A binder for this site on the ferredoxin subunit of 3-phenylpropionate/trans-cinnamate dioxygenase had to suit two kinds of surface at once. Acidic side chains and exposed backbone groups needed polar partners in exchange for the water they would lose, while a neighboring patch of tryptophan, leucine and histidine offered a surface for nonpolar packing. The binder was a nanobody. Nothing was tested at the bench, so all structures and changes in binding were a model's predictions.

Target sequence: MTAEDHPTEAPTDDEDNSGWVRIDEARTLDDESAIHLDIGRHEICLIRSLGRIHAIRDECTHGQVLLSEGDVESGYVECWLHGSRFDLDTGVPTGPPATEPVAVYPVRMTDDEIEVRLPTSDD

Starting nanobody: EVQLVESGGGLVQPGGSLRLSCAASGFTSNLLGMGWFRQAPGQEREFVALIIARDGSTDYEDSAKGRFTISRDNAKNTVYLQMNSLKPEDTGVYFCAARVRLPGTNKTATYWGQGTQVTVSS

The two are predicted to dock like this:
């Protein structure tokens, strides 16, 4: 491309606008496990469960602990503090004490690479 | 390895007080938090109180607020639960719990003590 899409300012390429970020840590994540990732300003709970990779916001909506510190069980993550359990596909809690969903981020696999779509700063 | 030993349980009348202790040993530099849970007969284990290792902040289940105080003595590696104004519904086995990050991994785990019986009976 001769001028890219932003000829007068710092370049913004399609990767930045799409919000997709490659996550190398996903390759070594054990099944039924979670890790915490800081990607830019985003605090991400990266989870493998039932062989699938999920990405959610790494905060327990009811407590002072991270969901990545909790237990992963067959499509759910449970906060270790109050036992709030969140569906990994929807982020919806399955019951009290949590009442609000956690943010769930799209995940895609391309050529054995795993990417997560994160909101840009203007989202 | 983290090991937890509770003490301080007993029989007390309503309105009484007890102080539970939990002595921890092992990998305390990997500690995320310590807390107390209780289990009444036929019930699931329920959260009571937590203290976060990083900053010492605390949290309590609703019925414990204003009656129970969790604290930590870092020099002795011990967590306490001061329980005041005890009620019959506080009866149960109280378990100390510690959540730790396992060395050399990104996994975490909860270690449990054996429990100490608290009975509040008129």
């Amino acid at each position: 491309m001769t001028a890219e899409d932003h000829p007068t300012e710092a370049p913004t390429d399609d990767e930045d606008n799409s919000g997709w970020v490659r996550i190398d840590e996903a390759r070594t994540l054990d099944d039924e496990s979670a890790i915490h990732l800081d990607i830019g300003r985003h605090e991400i709970c990266l989870i493998r469960s039932l062989g699938r990779i999920h990405a959610i916001r790494d905060e327990c909506t009811h407590g002072q602990v991270l969901l990545s510190e909790g237990d992963v069980e067959s499509g759910y993550v449970e906060c270790w503090l109050h036992g709030s359990r969140f569906d990994l596909d929807t982020g919806v809690p399955t019951g009290p004490p949590a009442t609000e969903p956690v943010a769930v981020y799209p995940v895609r696999m391309t050529d054995d690479e795993i990417e997560v779509r994160l909101p840009t700063s203007d989202d | 390895e983290v090991q937890l030993v509770e003490s301080g349980g007993g029989l007390v009348q309503p309105g009484g007080s007890l102080r539970l202790s939990c002595a921890a040993s092992g990998f305390t530099s990997n500690l995320l938090g310590m807390g107390w849970f209780r289990q009444a007969p036929g019930q699931e284990r329920e959260f009571v109180a937590l203290i976060i290792a990083r900053d010492g902040s605390t949290d309590y289940e609703d019925s414990a607020k204003g009656r129970f105080t969790i604290s930590r003595d870092n020099a002795k590696n011990t967590v306490y639960l001061q329980m005041n104004s005890l009620k019959p519904e506080d009866t149960g086995v109280y378990f100390c719990a510690a959540r730790v990050r396992l060395p050399g991994t990104n996994k975490t785990a909860t270690y449990w003590g054996q429990g100490t019986q608290v009975t509040v009976s008129s």

Residues were numbered sequentially along each chain, without an antibody numbering scheme. At the outset, the nanobody's CDR3 lay along target residues 30 to 35 and 69 to 71, with CDR1 beside Glu69. CDR2 and the adjoining framework faced target Gln64, Trp80, Leu81 and His82. Each variant carried one nanobody mutation and was compared with the working design, the best sequence up to that point.

The first mutation was Ile52 to Val in CDR2, where isoleucine had only grazed target Gln64 and Val65. The variant was a better predicted binder and became the working design. Valine still brushed Gln64, while elsewhere binder Lys107 gained a hydrogen bond to the backbone of target Glu32 and binder Asp59 lost its bond to target His82. The benefit may therefore have come from a small shift across the interface.

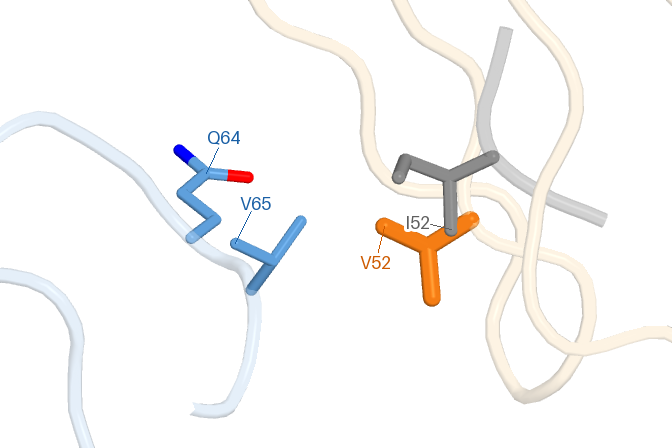
Ile52 to Val beside target Gln64 and Val65, with the old side chain gray, the new one orange and target residues blue. In every panel, a dashed line is a polar contact in that particular model; the text follows the consensus of the predictions, so the two can differ.

Thr108 in CDR3, which lay against target Glu69 and hydrogen-bonded to its backbone, was changed to Tyr. Predicted binding was about the same, and threonine stayed. Tyrosine kept the packing without the hydrogen bond, so its broad ring may have made up the difference.

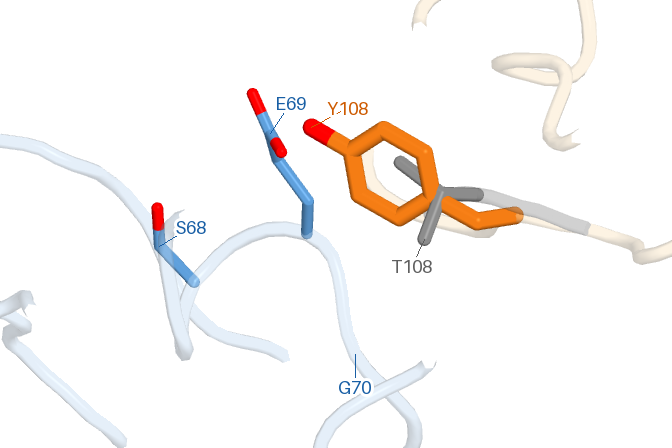
Thr108 to Tyr beside target Ser68, Glu69 and Gly70.

Val52 to Gln put a longer, polar side chain where valine lightly touched target Gln64. This variant was predicted to bind about as tightly, and valine was retained. Glutamine hydrogen-bonded to the Gln64 backbone, but binder Ser57 lost its bond to the same residue, suggesting an even trade.

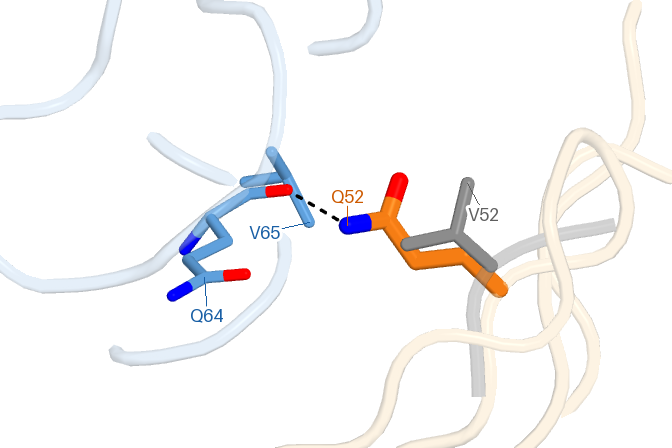
Val52 to Gln near target Gln64 and Val65.

In the working design, Asn106 of CDR3 hydrogen-bonded to target Ser33 and rested against Ile35. Mutating Asn106 to Ile gave a poorer predicted binder, which was set aside. It could not be placed reliably on the target, so its contacts were unknown, but a hydrocarbon side chain could not have replaced the amide's hydrogen bonding.

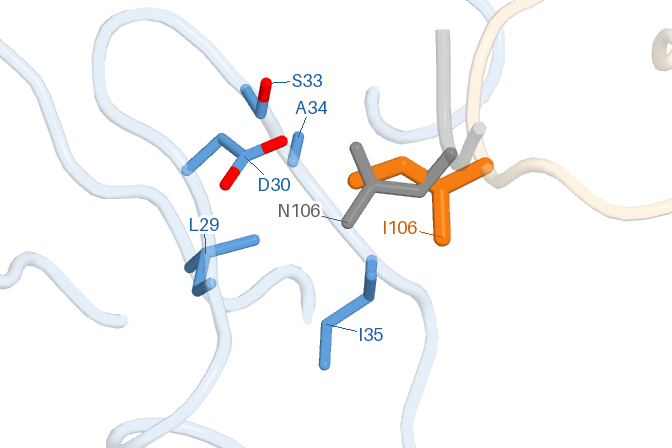
Asn106 to Ile among target Leu29, Asp30, Ser33 and Ile35.

Asn106 to Arg offered the same partners, target Ser33 and Ile35, a long, positively charged group. The variant was predicted to bind more weakly and was dropped. Its bound arrangement was uncertain. Despite the acidic residues nearby, arginine may have been too bulky or have held its hydrogen-bond donors out of position.

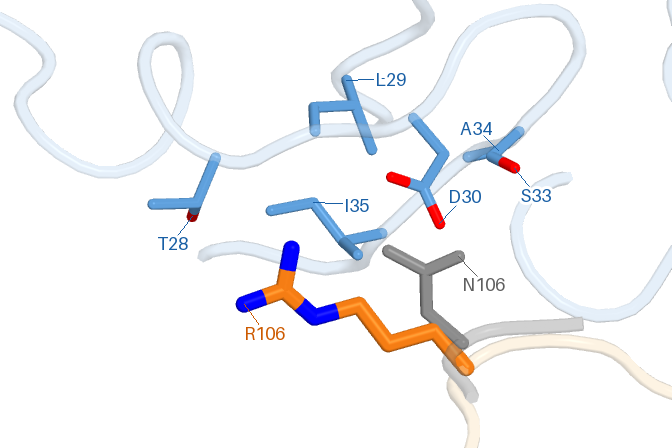
Asn106 to Arg with target Thr28, Asp30, Ser33 and Ile35.

Arg99 to Gln altered a CDR3 residue that formed a salt bridge with target Asp71, hydrogen-bonded to the backbone of Glu69 and Gly70, and leaned on Trp80. The result was a far poorer predicted binder, so arginine stayed. No dependable complex emerged, but a shorter, neutral glutamine could not form the salt bridge and probably could not span the other partners.

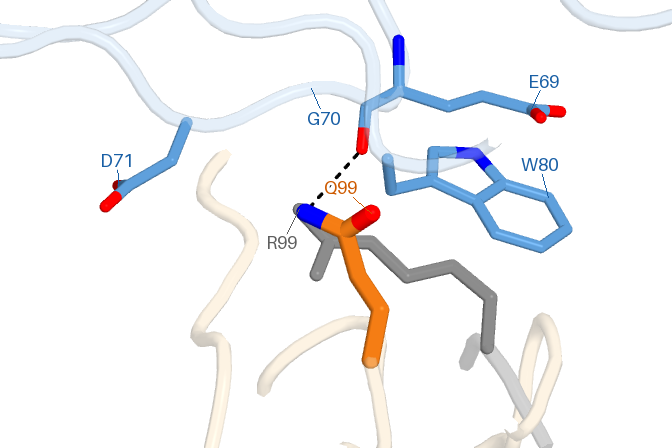
Arg99 to Gln beside target Glu69, Gly70, Asp71 and Trp80.

Binder Leu32, which sat against target Glu69 from CDR1, was mutated to Glu. This variant was predicted to bind far more weakly and was rejected. Its position on the target was unresolved. A likely cause was the replacement of nonpolar packing with a carboxylate that would repel Glu69.

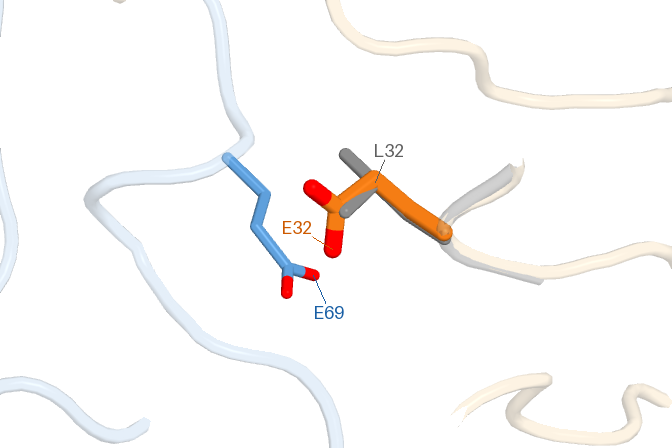
Leu32 to Glu near target Glu69, with the variant overlaid on the working design's pose.

Leu50 to Ile moved the branch point of a CDR2 side chain nestled against target Trp80 and Leu81. Predicted binding was essentially unchanged, and leucine was kept. Isoleucine met both residues as well, which suggested that this hydrophobic patch accepted either shape.

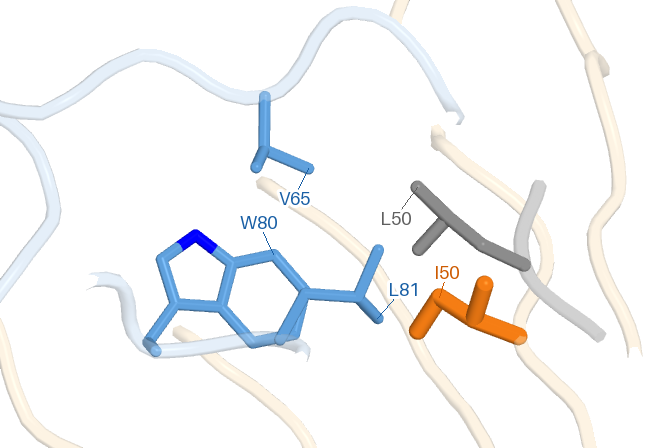
Leu50 to Ile against target Val65, Trp80 and Leu81.

Thr110 in CDR3 had no persistent contact with the target, and mutating it to Ile exchanged its hydroxyl for an ethyl group. The variant was a far poorer predicted binder and was discarded. It gave no trustworthy complex, and the contacts did not explain the loss. Threonine may have helped to hold the loop in shape.

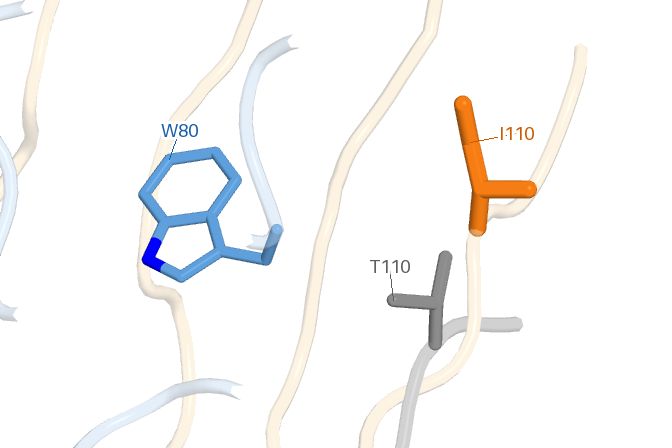
Thr110 to Ile with target Trp80.

Arg99 to Lys preserved the positive charge at the position that engaged target Asp71, Trp80 and the backbone of Glu69 and Gly70. The variant was predicted to bind more weakly, though the loss was smaller than with glutamine, and arginine remained. Its contacts could not be assigned. Charge probably counted for something, but lysine's amine lacked the flat shape and spread of donors found in a guanidinium group.

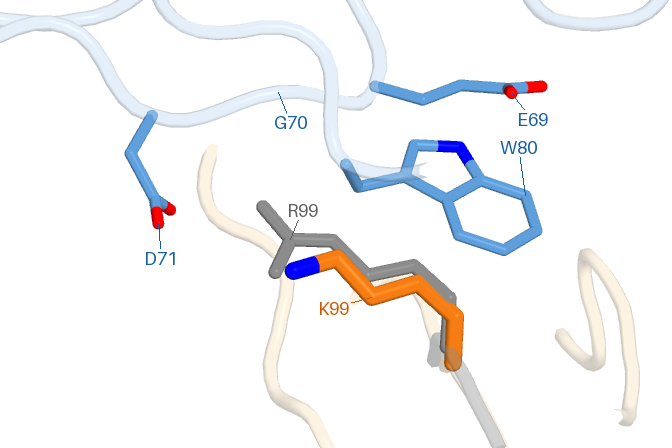
Arg99 to Lys near target Glu69, Gly70, Asp71 and Trp80.

Ala109 to Gly removed a methyl group from a CDR3 residue with no regular partner on the target. The two forms were comparable predicted binders, and alanine stayed. Glycine made no lasting contact either, so the methyl group appeared to matter little.

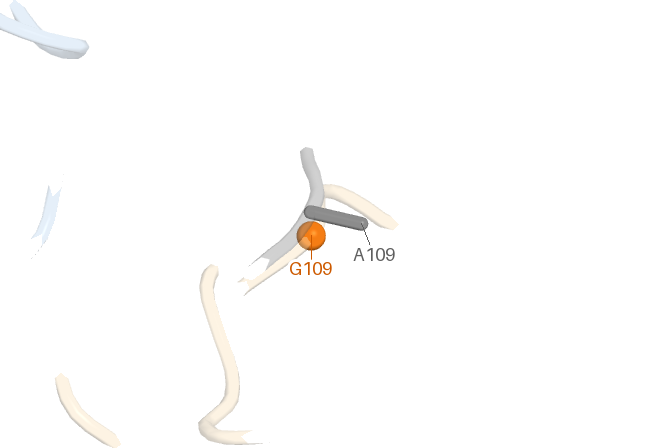
Ala109 to Gly, with no target residue near enough to be drawn.

Arg99 to Leu substituted pure hydrocarbon for the side chain that linked target Glu69, Gly70, Asp71 and Trp80. This variant was predicted to bind far more weakly and was not kept. The model found no convincing placement for it. Leucine might have suited the tryptophan, but the large losses with both neutral replacements pointed to a need for charge.

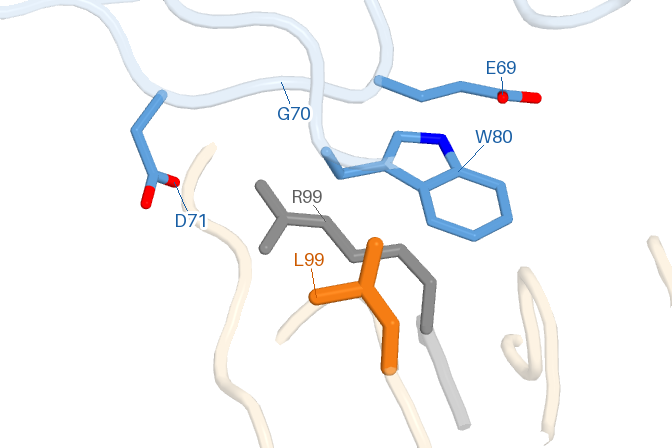
Arg99 to Leu among target Glu69, Gly70, Asp71 and Trp80.

Asn106 to Leu roughly preserved the shape of the residue touching target Ser33 and Ile35 while making it nonpolar. The outcome was a poorer predicted binder, and the working design stood. Although the new contacts were uncertain, the agreement with isoleucine suggested that packing alone could not substitute for an amide here.

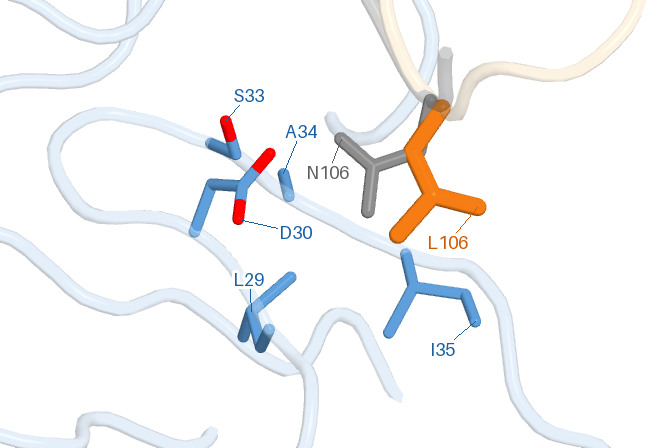
Asn106 to Leu beside target Leu29, Asp30, Ser33 and Ile35.

Thr110 to Ala shortened the CDR3 threonine that lacked a stable target contact. The variant was predicted to bind much more weakly, and threonine was retained. No reliable binding geometry was obtained. Since both a larger and a smaller nonpolar residue were costly, the hydroxyl may have had a structural role within the nanobody.

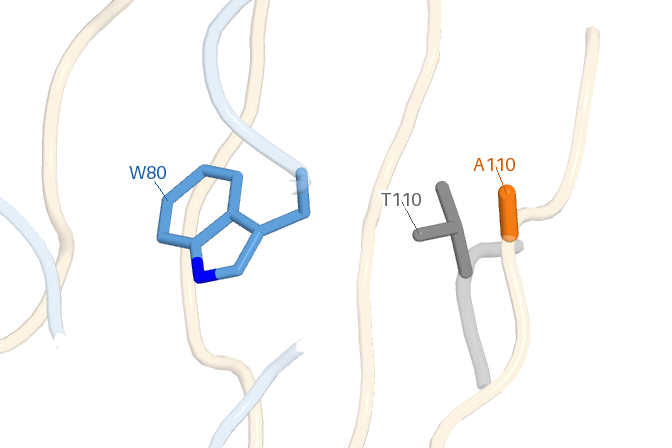
Thr110 to Ala with target Trp80.

Asn106 to Gln added a methylene to the side chain that bonded to target Ser33 and lay against Ile35. The variant was predicted to bind more tightly and became the working design. Glutamine gave up Ser33, hydrogen-bonded to the backbone of target Thr28 and Asp30, and fitted against Leu29, Asp30 and Ile35. The extra reach apparently brought a neutral amide to backbone partners, a combination that isoleucine, leucine and arginine had not offered.

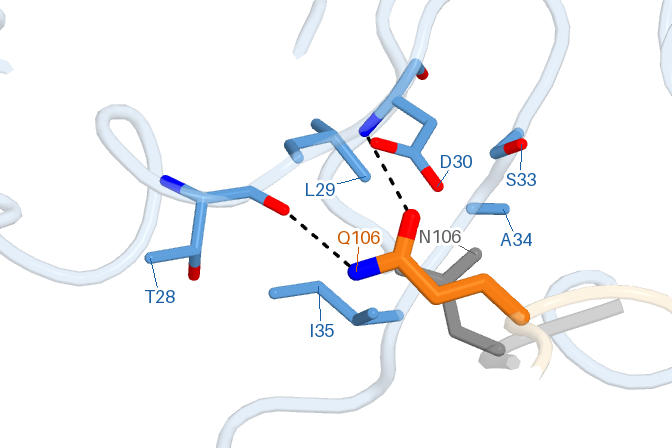
Asn106 to Gln among target Thr28, Leu29, Asp30, Ser33 and Ile35.

Binder Leu32 to Phe placed an aromatic ring where leucine met target Glu69. This produced a better predicted binder, and the mutation was carried forward. Phenylalanine also lay against Glu69, while binder Arg99 gained packing with target Gly70 and binder Lys107 gained a hydrogen bond to the backbone of target Asp31. The larger, uncharged surface may have covered the glutamate's carbon chain better and helped CDR3 settle.

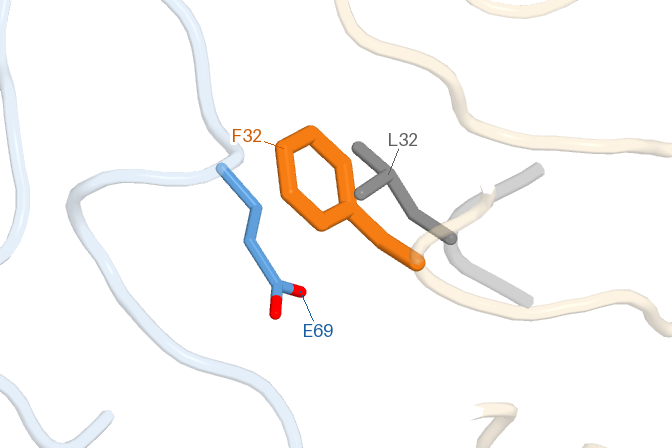
Leu32 to Phe against target Glu69.

Lys107 in CDR3, by then hydrogen-bonded to target Ser33 and the backbone of Asp31 and Glu32, was changed to Asn. The variant was a poorer predicted binder, so lysine stayed. Asparagine only skimmed Ser33, and binder Leu50 lost contact with target Val65. Lysine's length and positive charge probably both suited this acidic stretch.

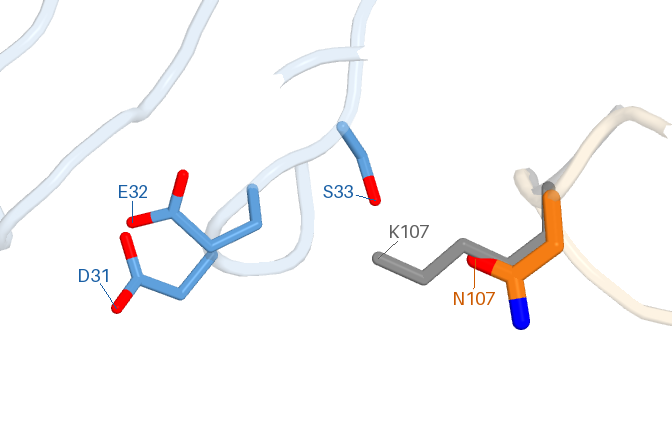
Lys107 to Asn beside target Asp31, Glu32 and Ser33.

Arg54 to Ile removed a CDR2 charge that made only glancing contact with target Leu66. The variant was predicted to bind about as tightly and was not adopted. Isoleucine had no consistent target contact, suggesting that a positive charge added little without a close partner.

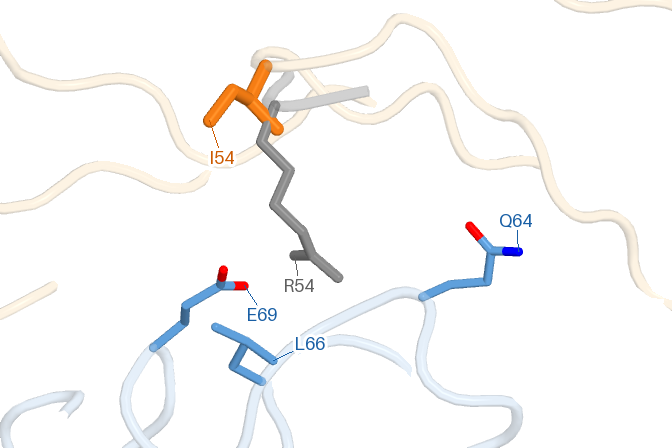
Arg54 to Ile near target Gln64, Leu66 and Glu69.

The best design combined Ile52 to Val, Asn106 to Gln and Leu32 to Phe. It was a far better predicted binder than the start, although its interface was modelled with only moderate confidence.

Final nanobody: EVQLVESGGGLVQPGGSLRLSCAASGFTSNLFGMGWFRQAPGQEREFVALIVARDGSTDYEDSAKGRFTISRDNAKNTVYLQMNSLKPEDTGVYFCAARVRLPGTQKTATYWGQGTQVTVSS

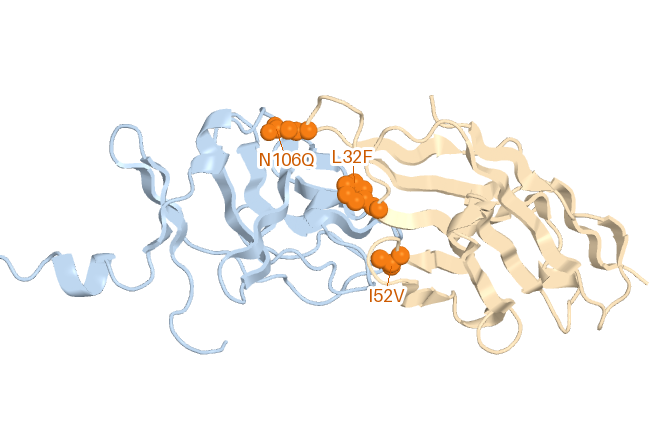
The final complex, with the target pale blue, the nanobody pale orange and side chains that differ from the start as orange spheres.

Taken together, the predictions favored long polar side chains in CDR3 that reached the target's backbone. Binder position 99 called for arginine, which joined a salt bridge to target Asp71 with backbone hydrogen bonds and packing against Trp80. Glutamine was preferred at 106 and lysine at 107, both facing target residues 28 to 35. Nonpolar contacts completed the modelled interface, with binder Phe32 over target Glu69, leucine or isoleucine at binder position 50 against target Trp80 and Leu81, and binder Phe47, which was never varied, against target Leu81 and His82.

The predictions also favored valine or glutamine over isoleucine at binder position 52, and tolerated the mutations tried at 54, 108 and 109. They argued against an acid facing target Glu69, any of the tested replacements for binder Arg99, an aliphatic residue or arginine at 106, and a short amide at 107. Binder Thr110 was best left in place even though it made no steady contact with the target.